Designing a minibinder against a Rhodanobacter DUF2383 protein

The target is a DUF2383 domain-containing protein from an unclassified Rhodanobacter.

Target sequence: MAPSLTDAICNPLIRRGIDLCRLYRHAARAVGEPGLRAVLDEDAQSLAVLVAELQHEVGLAGGTPRTHGSWRAALRCRMVDGMAHAATRRDHTWIHALAQDEAGLLRAFEHAIARLPAESARGLRRQLPRLRGIHLDMHDLDGAAQS

Starting binder sequence: DREAEIRAYQRFKHILEFFEKFLENERSLESIRRLLENILRRLERRDPELYDELERRAKRAFSINDPDRLRRAVRDIIRELIEIIDELIRRLRR

Folding the sequences together gives this model.
């Protein structure tokens, strides 16, 4: 029996979602502005829900859902934290890093959806409004920070 | 869903609060105008009727060529939006 195409595509996306959620949580603790902290905390929670829903779907399909992020993500958190401490504008450094990484995840979802049959892509497509909302907010915040 | 709508307005308010802080130190006409464009785009998506009410005032602000006057106009727009959002949240919580 061939392995589920959904499992083979979903688990790498789950891992990246875990990695991004970790980065958002770290950023929320590191930024100074309370309004920004609230937005980033909400994004971290939204990403945690995305991960949990995909993990659930992998399990329902008979697969073994990914539960851990990567060591690369831990390194990424440390690198951004170091750059933010060295920067004149700490919050802007975090916003820029988050905007890059969330855009990457959104693109990975869109790529995966384009390569799957419609029925197989349904769970991923359901997450697009969540990811696109985060993307629009980060684009707006990053644009302001670069002024 | 009423709670989802409250959360969406709270999120918009938090973004506006961040923009207000950013604006305090901004000196470039171009970056202040870009911030106003960002606010208006977000408002149009969130609340098109309120966007329609504010659009003419925003148009007048875009033609301001003095950075200090433009900053004050945009700050006043931000503060008014925050007040309106606070009132909308209070009504939704009733």
């Amino acid at each position: 029996m061939a392995p589920s195409l959904t499992d083979a595509i979903c688990n790498p996306l789950i891992r990246r979602g875990i990695d991004l959620c970790r980065l958002y949580r770290h950023a929320a603790r590191a930024v100074g502005e309370p309004g920004l902290r609230a937005v980033l905390d909400e994004d971290a929670q939204s990403l945690a829900v995305l991960v949990a829903e995909l993990q659930h779907e992998v399990g329902l399909a008979g697969g073994t859902p990914r539960t851990h992020g990567s060591w690369r993500a831990a390194l990424r958190c440390r690198m951004v934290d170091g750059m933010a401490h060295a920067a004149t504008r700490r919050d802007h450094t975090w916003i820029h890093a988050l905007a890059q990484d969330e855009a990457g995840l959104l693109r990975a979802f869109e790529h995966a959806i384009a390569r799957l049959p419609a029925e197989s892509a349904r769970g991923l497509r359901r997450q697009l409004p969540r990811l696109r909302g985060i993307h629009l907010d980060m684009h707006d915040l990053d644009g302001a920070a670069q002024s | 869903d009423r709670e989802a709508e409250i959360r969406a307005y709270q999120r918009f308010k938090h973004i506006l609060e961040f923009f207000e802080k950013f604006l305090e130190n901004e000196r470039s006409l171009e970056s202040i105008r870009r911030l106003l464009e960002n606010i208006l785009r977000r408002l149009e998506r969130r609340d098109p009727e309120l966007y329609d009410e504010l659009e003419r005032r925003a148009k007048r602000a875009f033609s301001i060529n003095d950075p200090d006057r433009l900053r004050r106009a945009v700050r006043d727009i931000i503060r008014e939006l925050i007040e309106i959002i606070d009132e909308l949240i209070r009504r939704l919580r009733r």

Every structure and binding effect described here is a computational prediction, not a measurement.

Q: The starting binder has no reliable pose, so Phe18 in its first helix and Asn38 in its second have no known partners. What does Phe18Leu/Asn38Glu do to the bound state?

A: It is predicted to be destabilised. The pose stays uncertain, so contacts cannot explain why. The starting design remains the current lead.

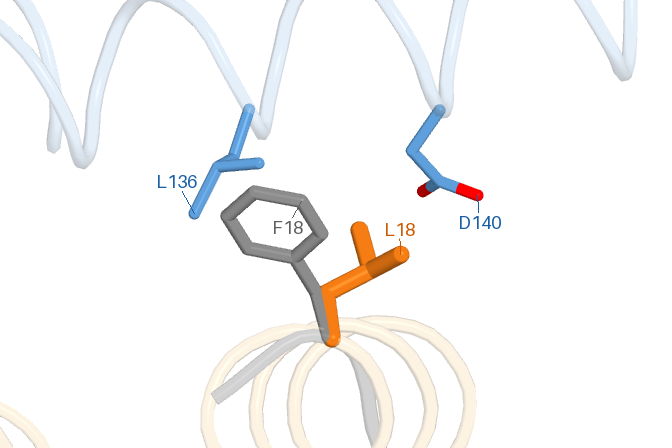
Phe18Leu near target Leu136 and Asp140, with the old binder laid onto the new pose, the old side chain gray, the new one orange and target residues blue. Dashes in these pictures mark polar contacts in a single prediction; the text counts only contacts that most of the models share.

Q: Lys21, in the binder's first helix, also has no assignable contacts. Does Lys21Ala outperform the current lead?

A: Yes, it is predicted to bind better, and it is kept. A credible pose emerges, with Ala21 resting against the target's loop residue Glu33. A small side chain may let the helix approach more closely.

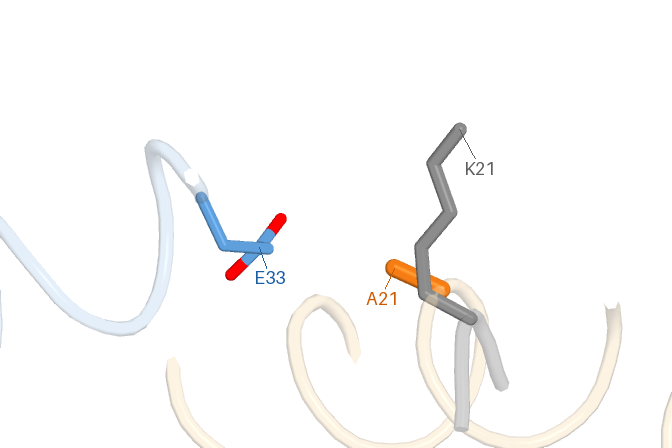
Lys21Ala beside target Glu33.

Q: Binder Ala21 rests on target Glu33, while binder Glu17 grazes Glu33 and Gly35. If Glu17Arg/Ala21Arg were the only difference, would binding stay the same?

A: No, it is predicted to decrease, and the pose becomes uncertain again. Arginines might seem natural partners for a glutamate, but bulk may matter more here than charge. Neither substitution can be blamed individually.

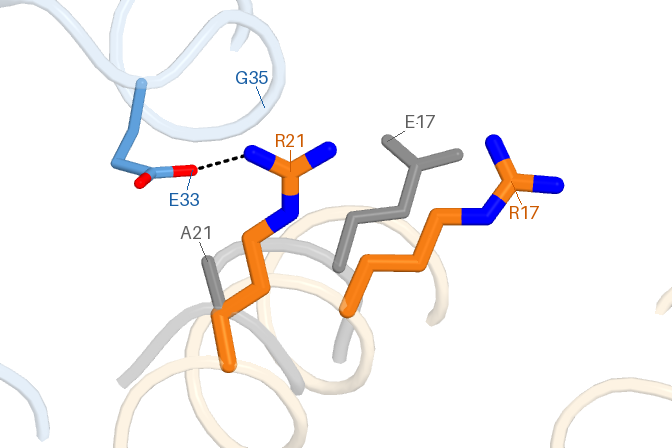
Glu17Arg/Ala21Arg with target Glu33 and Gly35.

Q: Arg45, in the binder's second helix, lies against target Leu136 and forms a salt bridge with Asp140. Is Arg45His worth synthesizing for tighter binding?

A: Probably not; predicted binding is about the same, so Arg45 stays. Histidine makes no lasting contact, which suggests that this salt bridge contributes little.

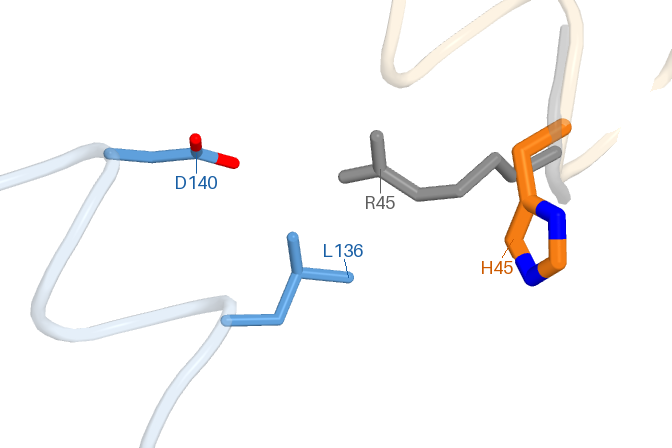
Arg45His near target Leu136 and Asp140.

Q: Leu35, in the same binder helix, just brushes target Ala144. How does Leu35Met affect complex formation?

A: Complex formation is predicted to be disfavoured, and leucine stays. The more flexible methionine holds no steady contact, though losing so light a touch hardly explains the result.

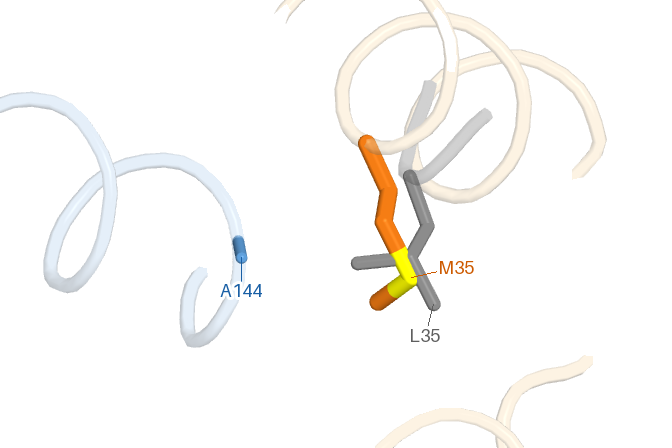
Leu35Met near target Ala144.

Q: Phe22, in the binder's first helix, sits against target His92 and Ala144. Does binding survive Phe22Glu intact?

A: Yes, and it is predicted to improve greatly, making this the current lead. Glu22 still lies against His92 and now hydrogen-bonds to it, so a polar partner seems to suit this spot better than an aromatic ring. Elsewhere, binder Asn25 meets target Arg89, binder Leu35 settles onto target Ala144, and binder Arg27 hydrogen-bonds to that alanine's backbone.

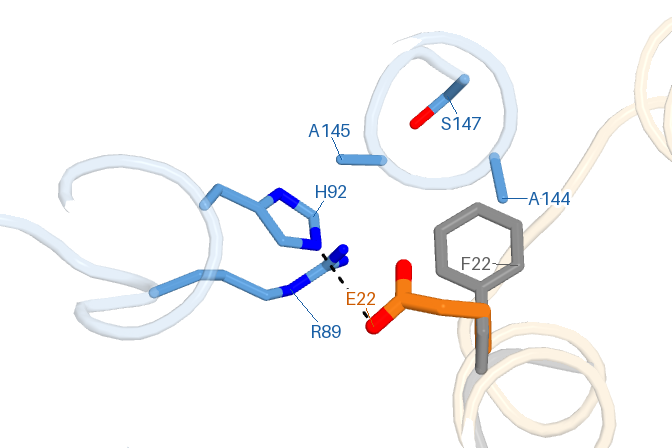
Phe22Glu with target Arg89, His92, Ala144, Ala145 and Ser147.

Q: Arg11, in the binder's first helix, forms salt bridges with target Glu42, Asp43 and Asp137, leans on Asp137 and hydrogen-bonds to the Val39 backbone. How would you characterise the impact of Arg11Asn on the bound state?

A: It is predicted to be strongly destabilised, with no trustworthy pose left. Asparagine is short and neutral, and presumably cannot tie this acidic cluster together. Arg11 stays.

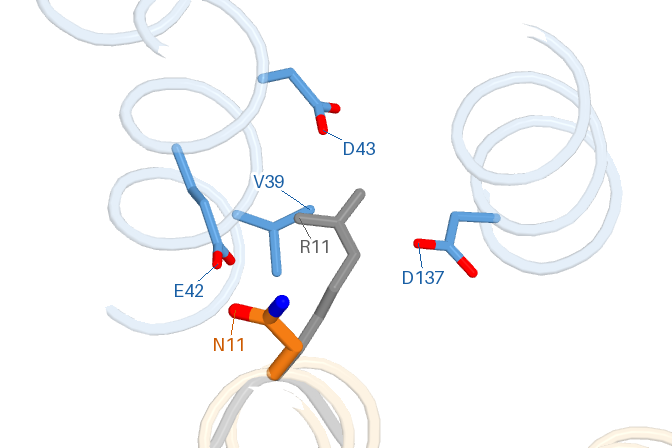
Arg11Asn laid onto the earlier design's pose, with target Val39, Glu42, Asp43 and Asp137.

Q: One turn along, binder His14 nestles against target Gly35 and Ala38. Does His14Gly outperform the current lead?

A: No, it is predicted to underperform badly, so histidine stays. Gly14 only skims target Gly35, Leu36 and Val39, while binder Arg27 and Ser31 lose hold of the target's C-terminal end. Glycine probably leaves a gap over these small target residues, and may loosen the helix too.

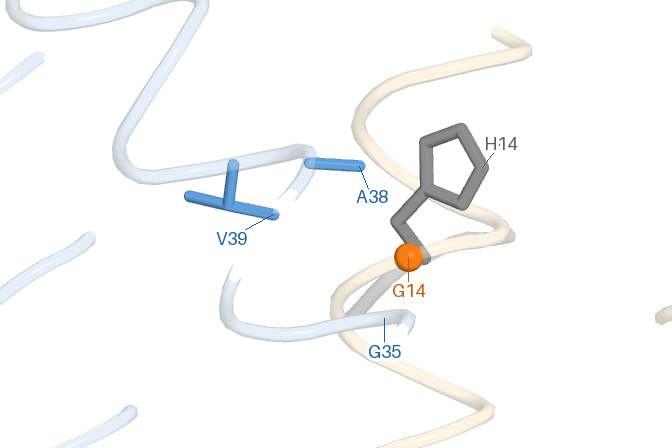
His14Gly with target Gly35, Ala38 and Val39.

Q: Glu26, in the loop after the binder's first helix, has no steady partner on the target. With Glu26Lys as the only difference, would binding stay the same?

A: No, it is predicted to increase, and the substitution is kept. Lys26 hydrogen-bonds to the backbone of target Ala144 and Gln146, although binder Arg27 lets go of Ala144 and binder Ser31 of Ser147. Lysine's amine likely suits the exposed carbonyls where this target helix ends.

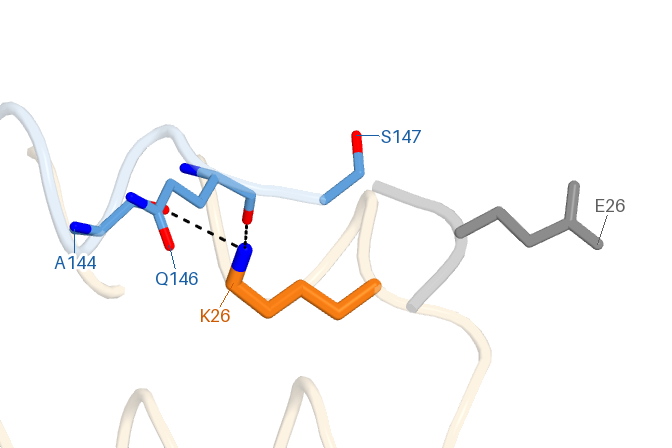
Glu26Lys with target Ala144, Gln146 and Ser147.

Q: Binder Phe19 lies on target Asp140 and Ala144, and binder Glu22 touches and hydrogen-bonds to target His92. Is Phe19Tyr/Glu22Gln worth making for tighter binding?

A: No, it is predicted to bind worse. Tyr19 keeps only Ala144, Gln22 leaves His92 for Ala144 and Ala145, and binder Arg11 gains packing against target Glu42. The added hydroxyl, the lost charge or both could be responsible.

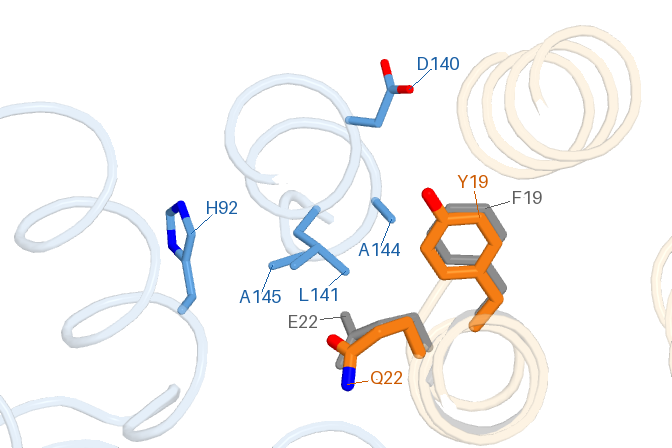
Phe19Tyr/Glu22Gln with target His92, Asp140, Leu141, Ala144 and Ala145.

Q: Ile15, in the binder's first helix, presses against target Asp137. What does Ile15Leu mean for complex formation?

A: It is predicted to be strongly disfavoured, so isoleucine stays. Leu15 turns to target Val39 and Leu141, binder Phe18 picks up target Ala144, and binder Asn38 stops packing against target Asp140. The new hydrophobic contacts look attractive, but leucine's different branching may shift how both helices sit.

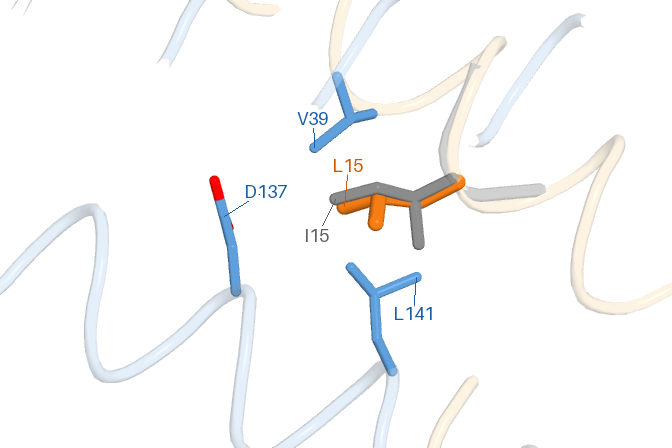
Ile15Leu with target Val39, Asp137 and Leu141.

Q: Binder Asn25 now has no steady contact, while binder Asn38 touches target Asp140 and hydrogen-bonds to its backbone. Does binding survive Asn25Arg/Asn38Ile?

A: Yes, it is predicted to improve, and both are carried forward. Ile38 trades the hydrogen bond for packing across target Asp140, Gly143 and Ala144, a shallow surface that should suit a hydrophobic side chain. Arg25 sits near the like-charged target Arg89. Isoleucine is the more plausible source of the gain, but neither is tested alone.

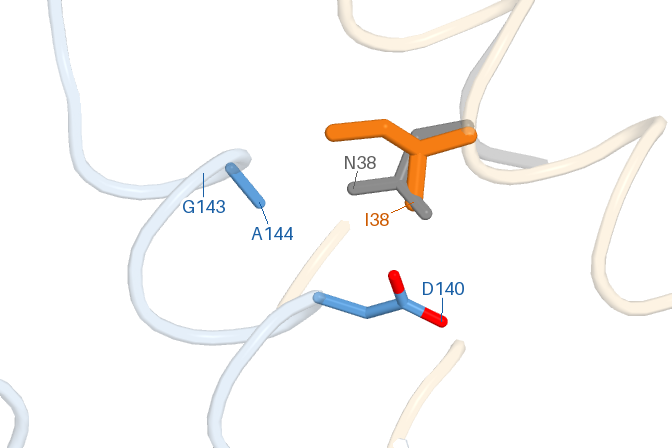
Asn38Ile with target Asp140, Gly143 and Ala144.

Q: Arg7, early in the binder's first helix, makes glancing contact with target Glu42. What impact does Arg7Ser have on the bound state?

A: It is predicted to be essentially unaltered, and the current lead stands. Ser7 has no lasting contact, so the position seems peripheral. Meanwhile, binder Glu22 exchanges target His92 for a salt bridge with Arg89 and contact with Ala145, suggesting it can use either partner.

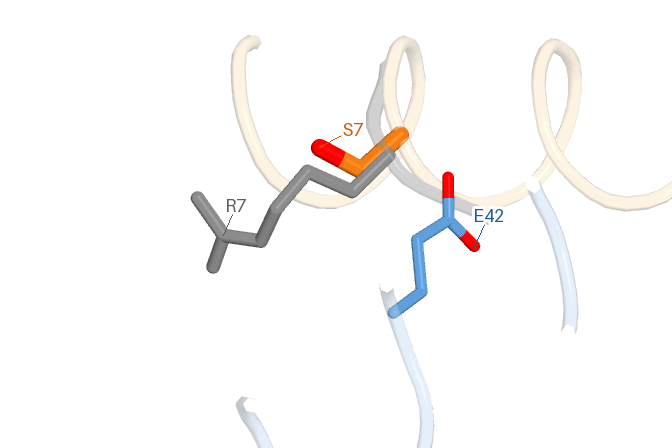
Arg7Ser near target Glu42.

Q: Binder Arg7 still grazes target Glu42, and binder Ile15 still rests on target Asp137. Does Arg7Ser/Ile15Leu outperform the current lead?

A: No, it is predicted to underperform. Ser7 is again unengaged, Leu15 again meets target Val39 and Leu141, and binder Glu22 pairs with target Arg89. Binder Arg42 and Arg45 move toward target Leu136, giving up packing and a salt bridge, respectively, with Asp140. Since Arg7Ser alone changes little, leucine is the likely cause.

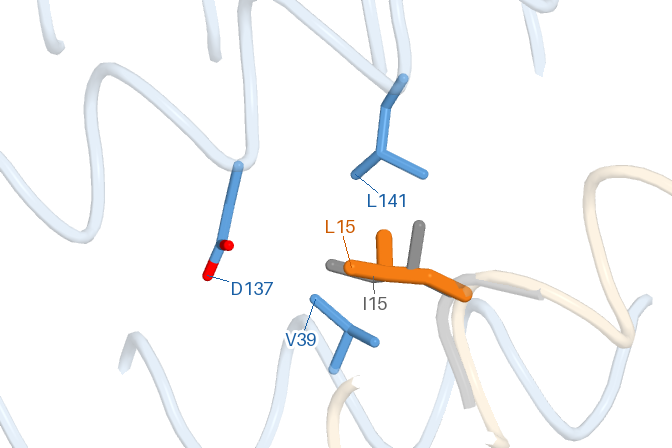
Ile15Leu with target Val39, Asp137 and Leu141.

Q: Gln10, in the binder's first helix, makes no steady contact with the target. If Gln10Arg were the only difference, would binding stay the same?

A: Yes, it is predicted to stay about the same, and the substitution is not kept. Arg10 finds no partner either. Binder Ile15 loses its contact with target Asp137, so that contact alone probably does not explain the preference for isoleucine.

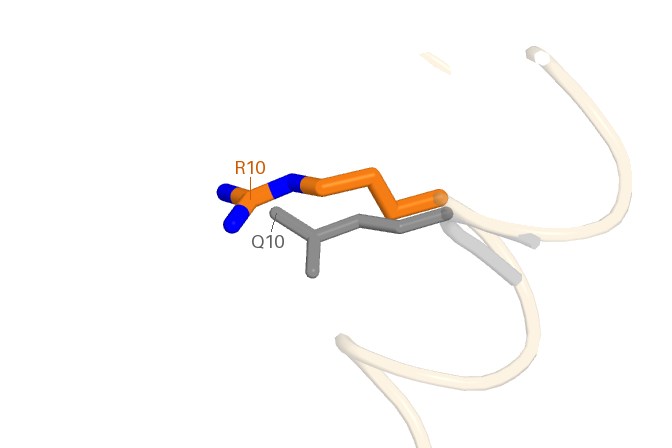
Gln10Arg, with no target residue close enough to be drawn.

The best design comes from round twelve and carries Lys21Ala/Phe22Glu/Asn25Arg/Glu26Lys/Asn38Ile. It has a confidently modelled interface and is predicted to bind far better than the start.

Final binder sequence: DREAEIRAYQRFKHILEFFEAELERKRSLESIRRLLEIILRRLERRDPELYDELERRAKRAFSINDPDRLRRAVRDIIRELIEIIDELIRRLRR

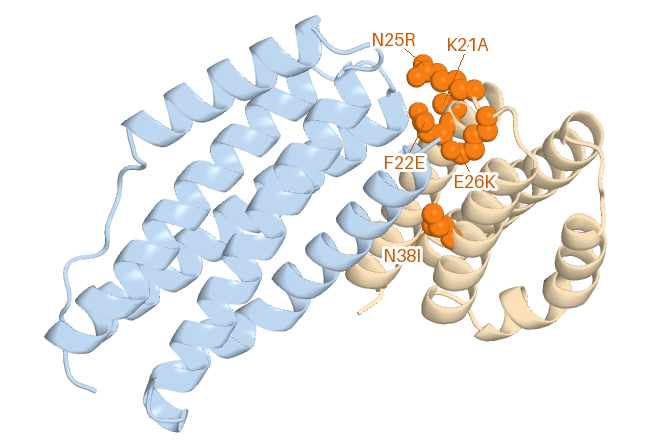
The final complex, with the target pale blue, the binder pale orange and side chains that differ from the start as orange spheres.

So what does this target want? Along the binder's first helix, the predictions favor a long, positive Arg11 in the target's acidic cluster, His14 covering target Gly35 and Ala38, and isoleucine at 15. Binder Phe18 lies against target Glu33, Leu36, Ile95 and Leu141, and binder Phe19 against Asp140 and Ala144, though neither is varied alone. The predictions also favor a small residue at 21, glutamate at 22 near target His92 and Arg89, and lysine at 26 to reach the target's backbone.

On the binder's second helix, they favor Leu35 and, less certainly, Ile38 packing around target Ala144. Binder Arg41, Arg42 and Arg45 form salt bridges with target Asp140, and Arg42 also with Asp137, but the only one varied, Arg45, appears dispensable. Binder positions 7 and 10 also tolerate the changes tried. The predictions argue against shortening and neutralising Arg11, glycine at 14, long basic side chains at 21, and assuming that swaps as mild as Ile15Leu or Leu35Met are harmless.